# Side-chain changes in a minibinder against a TetR/AcrR family protein

The target was a TetR/AcrR family transcriptional regulator C-terminal domain-containing protein from Actinomycetes.

Target sequence: MVDAALELTREHGLDGWTIRQLATVLGTWPNTVAHHVGDREDVVAAVVQRVVATMPNPSPELGWQEWFRELLLSGRDVIGRYPGVARRLARDGATVPAALPIMDRGIGLLVSAGFGDRAPLAYGVLLNSAVLLIALDDDRRLVGPSAGEAATALMEMAAPAGAGTGWASLQPWLRASATDSGAVADALYRYTIESVLAGLQADLETMRPH

Starting binder sequence: MTLEELEQELRKNIDEYFDENGPDTAAPKRSALMAKFMFKRQRYLEDNPGASPEDSQKFVERIFAEFEAEAARRAQ

Here is the predicted structure of the unmutated complex.
Amino acid sequence: MVDAALELTREHGLDGWTIRQLATVLGTWPNTVAHHVGDREDVVAAVVQRVVATMPNPSPELGWQEWFRELLLSGRDVIGRYPGVARRLARDGATVPAALPIMDRGIGLLVSAGFGDRAPLAYGVLLNSAVLLIALDDDRRLVGPSAGEAATALMEMAAPAGAGTGWASLQPWLRASATDSGAVADALYRYTIESVLAGLQADLETMRPH
Amino acid sequence: MTLEELEQELRKNIDEYFDENGPDTAAPKRSALMAKFMFKRQRYLEDNPGASPEDSQKFVERIFAEFEAEAARRAQ
């Protein structure tokens, strides 16, 4: 059941398949599938649970920055394989049972690092930043226009009157995105994670005694 | 923790579930059992760094499917 739904999700996105398609893959009736697992939302929950359960398991011996770096950089590949899962996690992450040990470990590392009462907020910033960027990538793959198509459209515009340094600085990034939007998306994801980690480290340093 | 010990802990959680709830598998109760499974599995993964997250999850899912089948049988 879950293996078949995972494959449909990989091919069509989490919202891109039906109970009828799932029943066809399983060689059974749609009513039989609904009887065993409930409605489509129950199957979706099972898919999200399995995907989260296959996230990397970073060593608990790592410091908090490296633990989150390993989790979020490696986890992008796991979550991104299944378009739509990231958006569901952005809404429902705390209610997914497989997410609870991850949250417990991550918040615990932040408490031990000295974040105190802010540890859950710091965790939320790290996870939301990552998950929402993955969700945006999913949308671009499923819906279009792609980031590359958007970049091409912007480059074909004449420079607006009054355009300055910002417009000029953007042009190399538009060209890169038009050529390989995946590489630009990867750069943005990594830069976002490192920027959040650096910002949290700076916040932590205002709280620690020397 | 070994895989055999993980199985024993999961089956113990199932026995406790039936003692407390009978065959009632309403979503909050079912989710609470799965949460217990996830914490036990996490300890197993930490004790066994070479273990596959996917394989251990499929193992947990098989045990959970046995629980659901037994609950359905008891509800009849």

All structures and outcomes described here were predicted by computation, and none was measured in an experiment.

## The target's surface around Pro97 and Arg50

When it came to the binder change Ser31Ala, predicted binding stayed about where it was. Both serine and alanine only grazed the target's Pro97, suggesting that the hydroxyl contributed little. The starting design remained the baseline, the best design so far and the parent of the next candidate.

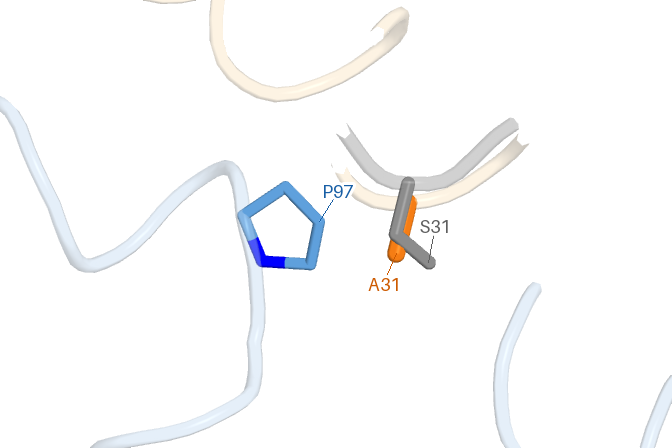
Ser31Ala beside the target's Pro97, with the old side chain in gray, the new one in orange and the target residue in blue. In every panel, a dashed line is a polar contact in that particular model; some don't hold up in repeat predictions, and the text doesn't count them.

The Leu45Asp+Glu61Asp candidate was built from the baseline and was predicted to be the weaker binder. Position 45 stayed at the fringe of the target's Asn57. Asp61 kept the salt bridge to the target's Arg50 but, one methylene shorter than glutamate, no longer lay against it. Among other losses, the binder's Gln42 gave up its hydrogen bond to Asn57. Either change could have been responsible, and neither was kept.

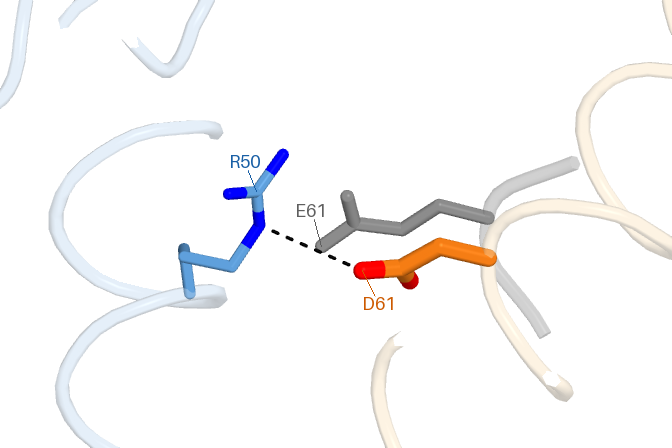
Glu61Asp beside the target's Arg50.

Carrying Ala35Thr+Glu61Leu, the binder was expected to bind far less readily, and no reliable complex emerged. Ala35 had brushed the target's Pro97 and Leu100, where a branched threonine might not fit, and leucine could not replace Glu61's salt bridge to the target's Arg50. The pair was discarded.

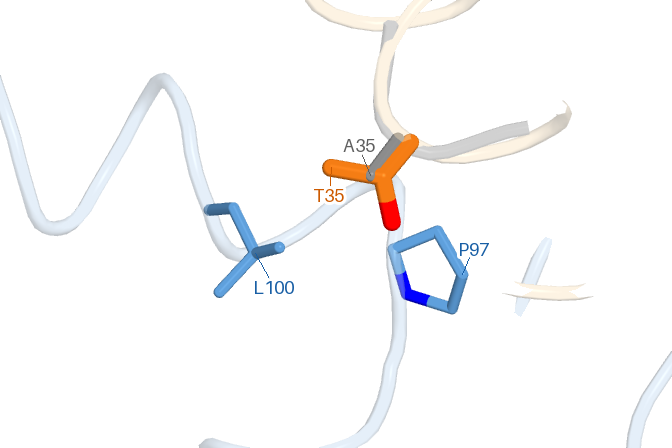
Ala35Thr laid onto the baseline's pose, with the target's Pro97 and Leu100.

For the Ala35Ile candidate, computed affinity declined sharply, so alanine stayed. This change alone left the binder without a dependable position on the target. Alanine's light contact with the target's Pro97 and Leu100 probably reflected a gap too narrow for a larger group.

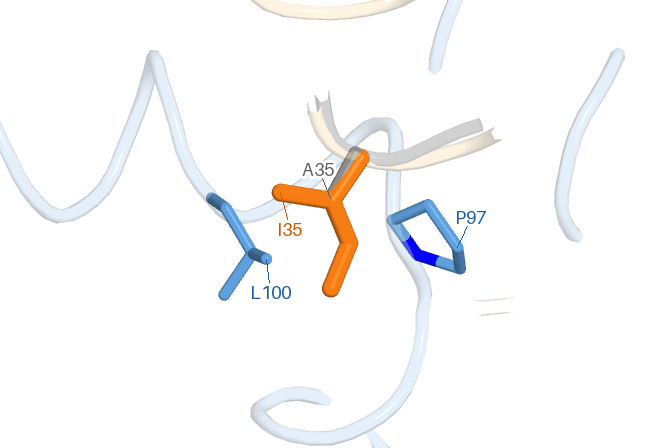
Ala35Ile laid onto the baseline's pose, with the target's Pro97 and Leu100.

In this binder, Ala35Phe+Glu46Gln greatly reduced predicted binding and was rejected. The binding mode again became uncertain. Glutamine lacked the charge that had paired Glu46 with the target's Arg105, although crowding at position 35 offered one explanation for all three candidates altered there.

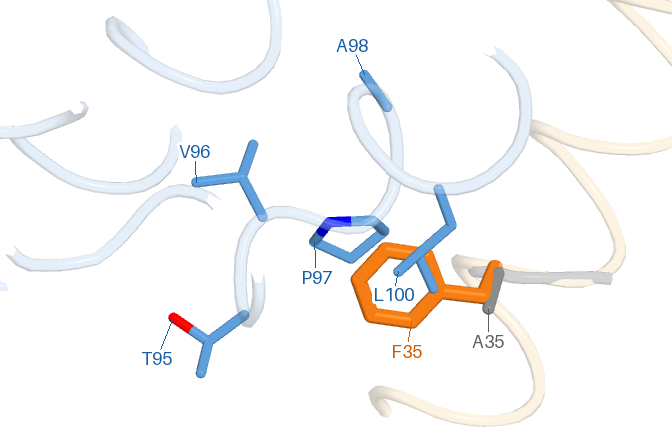
Ala35Phe laid onto the baseline's pose, with the target's Thr95, Val96, Pro97, Ala98 and Leu100.

## Contacts with the target's Ala53 and Pro101

With Met38Ala+Gln57Asp, modelled binding got far worse, and the baseline stood. No trustworthy arrangement of the two proteins was found. Met38 had covered the target's Pro97, Ala98 and Pro101, while Gln57 had rested on the target's Ala53. Removing nonpolar surface and putting a charge beside a methyl group were both plausible costs, but their shares could not be separated.

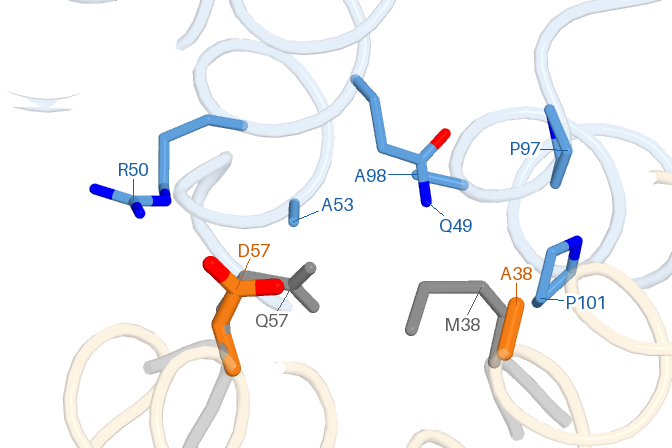
Met38Ala+Gln57Asp with the target's Gln49, Arg50, Ala53, Pro97, Ala98 and Pro101.

The Arg41His candidate, made from the same baseline, was by far the weaker binder in the prediction and was dropped. Arg41 had lain against the target's Ala53 and hydrogen-bonded to its backbone. The candidate could not be placed with confidence, perhaps because histidine was too short to reach that backbone.

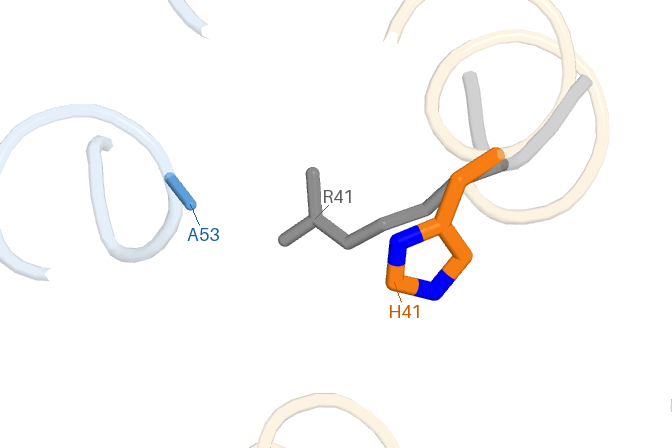
Arg41His laid onto the baseline's pose, with the target's Ala53.

Given Phe39Tyr, the binder was predicted to bind more readily. The ring still sat against the target's Leu100, Pro101 and Asp104, and tyrosine added a hydrogen bond to Asp104. Gaining a polar contact without sacrificing packing probably explained the improvement, and this candidate became the baseline.

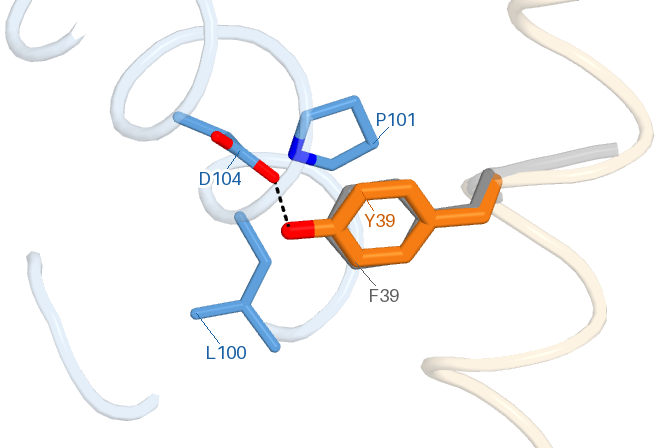
Phe39Tyr with the target's Leu100, Pro101 and Asp104.

## Helix 3 near the target's Thr54

For the Pro53Met candidate, predicted affinity improved. Proline had only skimmed the target's Ala53 and Thr54, whereas methionine settled against Asn57 in a target loop. Its longer, flexible side chain apparently outweighed the loss of packing between the binder's Glu54 and the target's Thr54. Met53 was carried forward.

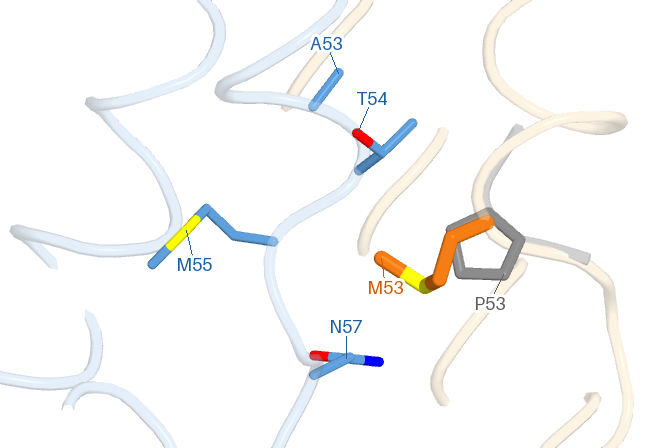
Pro53Met with the target's Ala53, Thr54, Met55 and Asn57.

In this new baseline, Glu54Asp reduced computed binding and was not retained. Glutamate had stood near the like charge of the target's Asp3, while aspartate made only glancing contact with the target's Thr54. Easing that repulsion might have been expected to help, so the contacts did not explain the result.

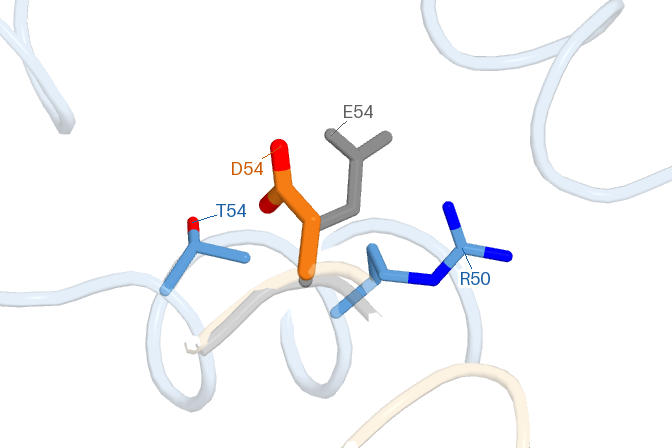
Glu54Asp with the target's Arg50 and Thr54.

## Charged and aromatic positions on helices 2 and 3

When it came to Glu46Asp+Glu68Leu, predicted binding got better, and both changes entered the baseline. Asp46 preserved the salt bridge to the target's Arg105, and position 68 made no lasting target contact with either side chain. Elsewhere, the binder's Arg30 gained a salt bridge to the target's Asp42. The binder's Gln42 drew against the target's Asn57, while Met53 shifted from there to the target's Thr54. A small adjustment of the whole interface may have helped, but neither change could be credited alone.

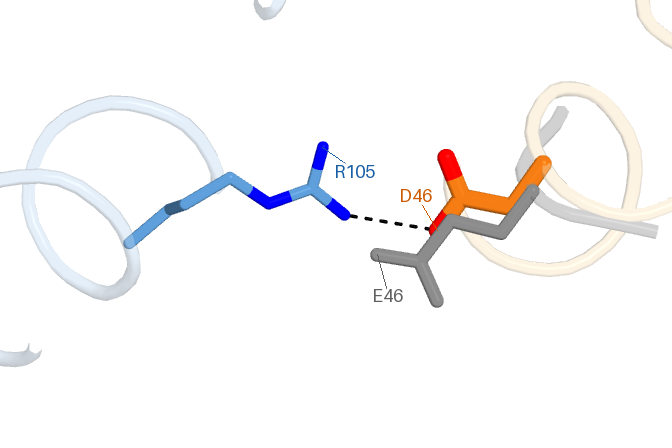
Glu46Asp beside the target's Arg105.

The Ala27Lys+Tyr39Phe candidate was built on that baseline and, as the stronger predicted binder, replaced it. Ala27 had made no consistent contact, but lysine formed a salt bridge with the target's Asp42. Phe39 kept the ring's packing while losing the hydrogen bond to the target's Asp104. The binder's Met53 returned to the target's Asn57, where Gln42 lost its packing. Since tyrosine had earlier been favored on its own, the new charge pair was the likelier source of the gain.

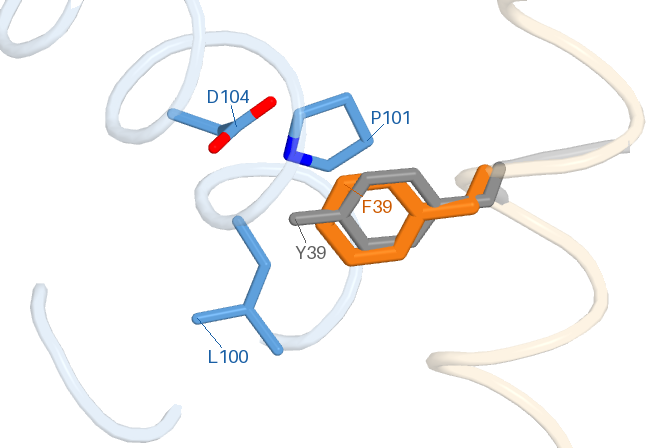
Tyr39Phe with the target's Leu100, Pro101 and Asp104.

Bearing Leu45Thr+Glu61Phe, the binder was expected to bind much less readily, and the pair was set aside. Thr45 hydrogen-bonded to the target's Asn57, which leucine had scarcely reached. Phe61 spread over the target's Gln49, Arg50 and Ala53 but forfeited the salt bridge to Arg50. Although other contacts appeared, the binder's Met38 left the target's Pro97, and Gln42 lost its hydrogen bond to Asn57. The new interactions seemed to be worth less than those displaced.

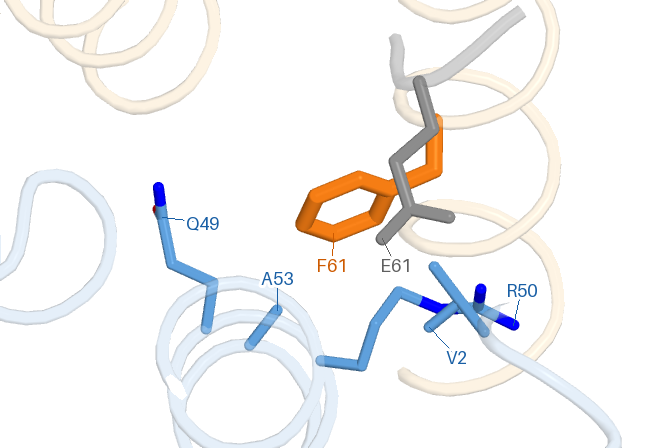
Glu61Phe with the target's Val2, Gln49, Arg50 and Ala53.

For the Lys27Tyr candidate, modelled affinity declined, so lysine stayed. Tyrosine found no stable partner, and the target's Asp42 lost its salt bridges to both position 27 and the binder's Arg30. This single change supported the inference that a positive charge was useful here.

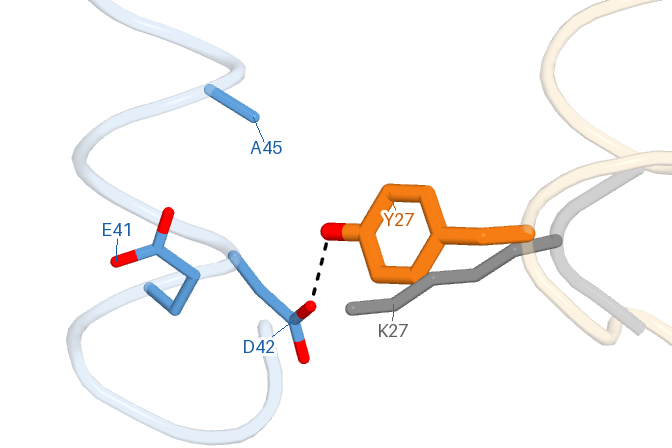
Lys27Tyr with the target's Glu41, Asp42 and Ala45.

In this binder, Phe39Leu+Arg41Ile strongly reduced predicted binding and was not adopted. Leucine still met the target's Leu100 and Pro101 but no longer reached Asp104. Isoleucine lost both the packing and the backbone hydrogen bond at the target's Ala53. Closer contact between the binder's Ala35 and the target's Pro97 did not compensate. The result agreed with Arg41His, though the missing ring may also have mattered.

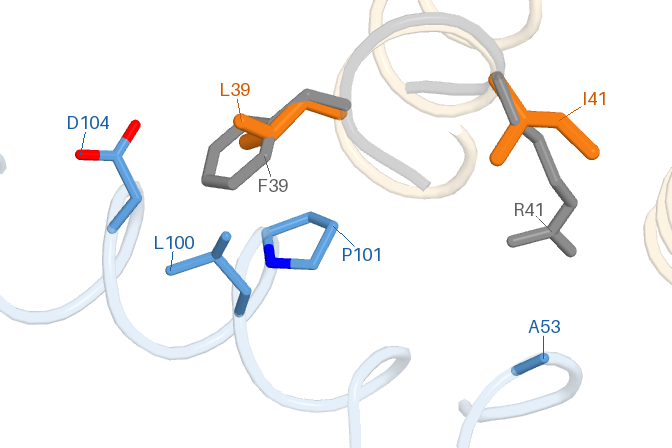
Phe39Leu+Arg41Ile with the target's Ala53, Leu100, Pro101 and Asp104.

## The interface as a whole

The best design differed from the start by Ala27Lys+Glu46Asp+Pro53Met+Glu68Leu. It was predicted to bind far better than the starting binder, with a confidently modelled interface.

Final binder sequence: MTLEELEQELRKNIDEYFDENGPDTAKPKRSALMAKFMFKRQRYLDDNPGASMEDSQKFVERIFAEFLAEAARRAQ

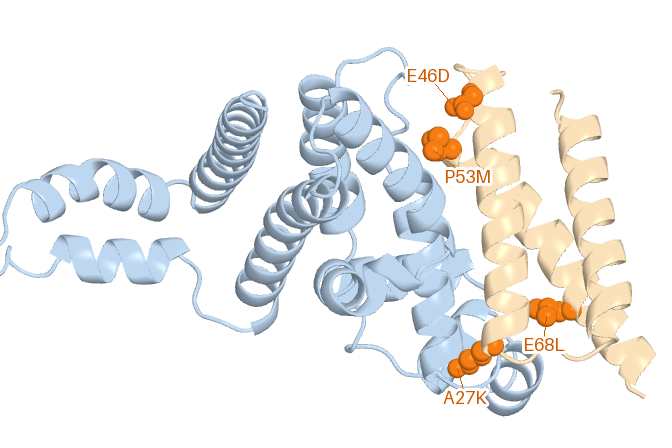
The whole final complex, with the target in pale blue, the binder in pale orange and the side chains that differ from the start as orange spheres.

The predictions favored a nonpolar center on the binder's helix 2, with Met34, Met38 and an aromatic residue at 39 covering the target's Pro97, Ala98, Leu100 and Pro101. Beside it, they favored a small alanine at 35, arginine at 41 to reach the backbone of the target's Ala53, and Gln42 and Met53 against the target's Asn57.

Around this center, the preferred designs matched charges: Lys27 and Arg30 with the target's Asp42, an acidic residue at 46 with the target's Arg105, and Glu61 with the target's Arg50. The predictions argued against adding bulk at 35, replacing Arg41, shortening Glu54 or exchanging Lys27 for tyrosine. Replacing Met38 or Glu61 also appeared costly, although those positions were only ever changed alongside others.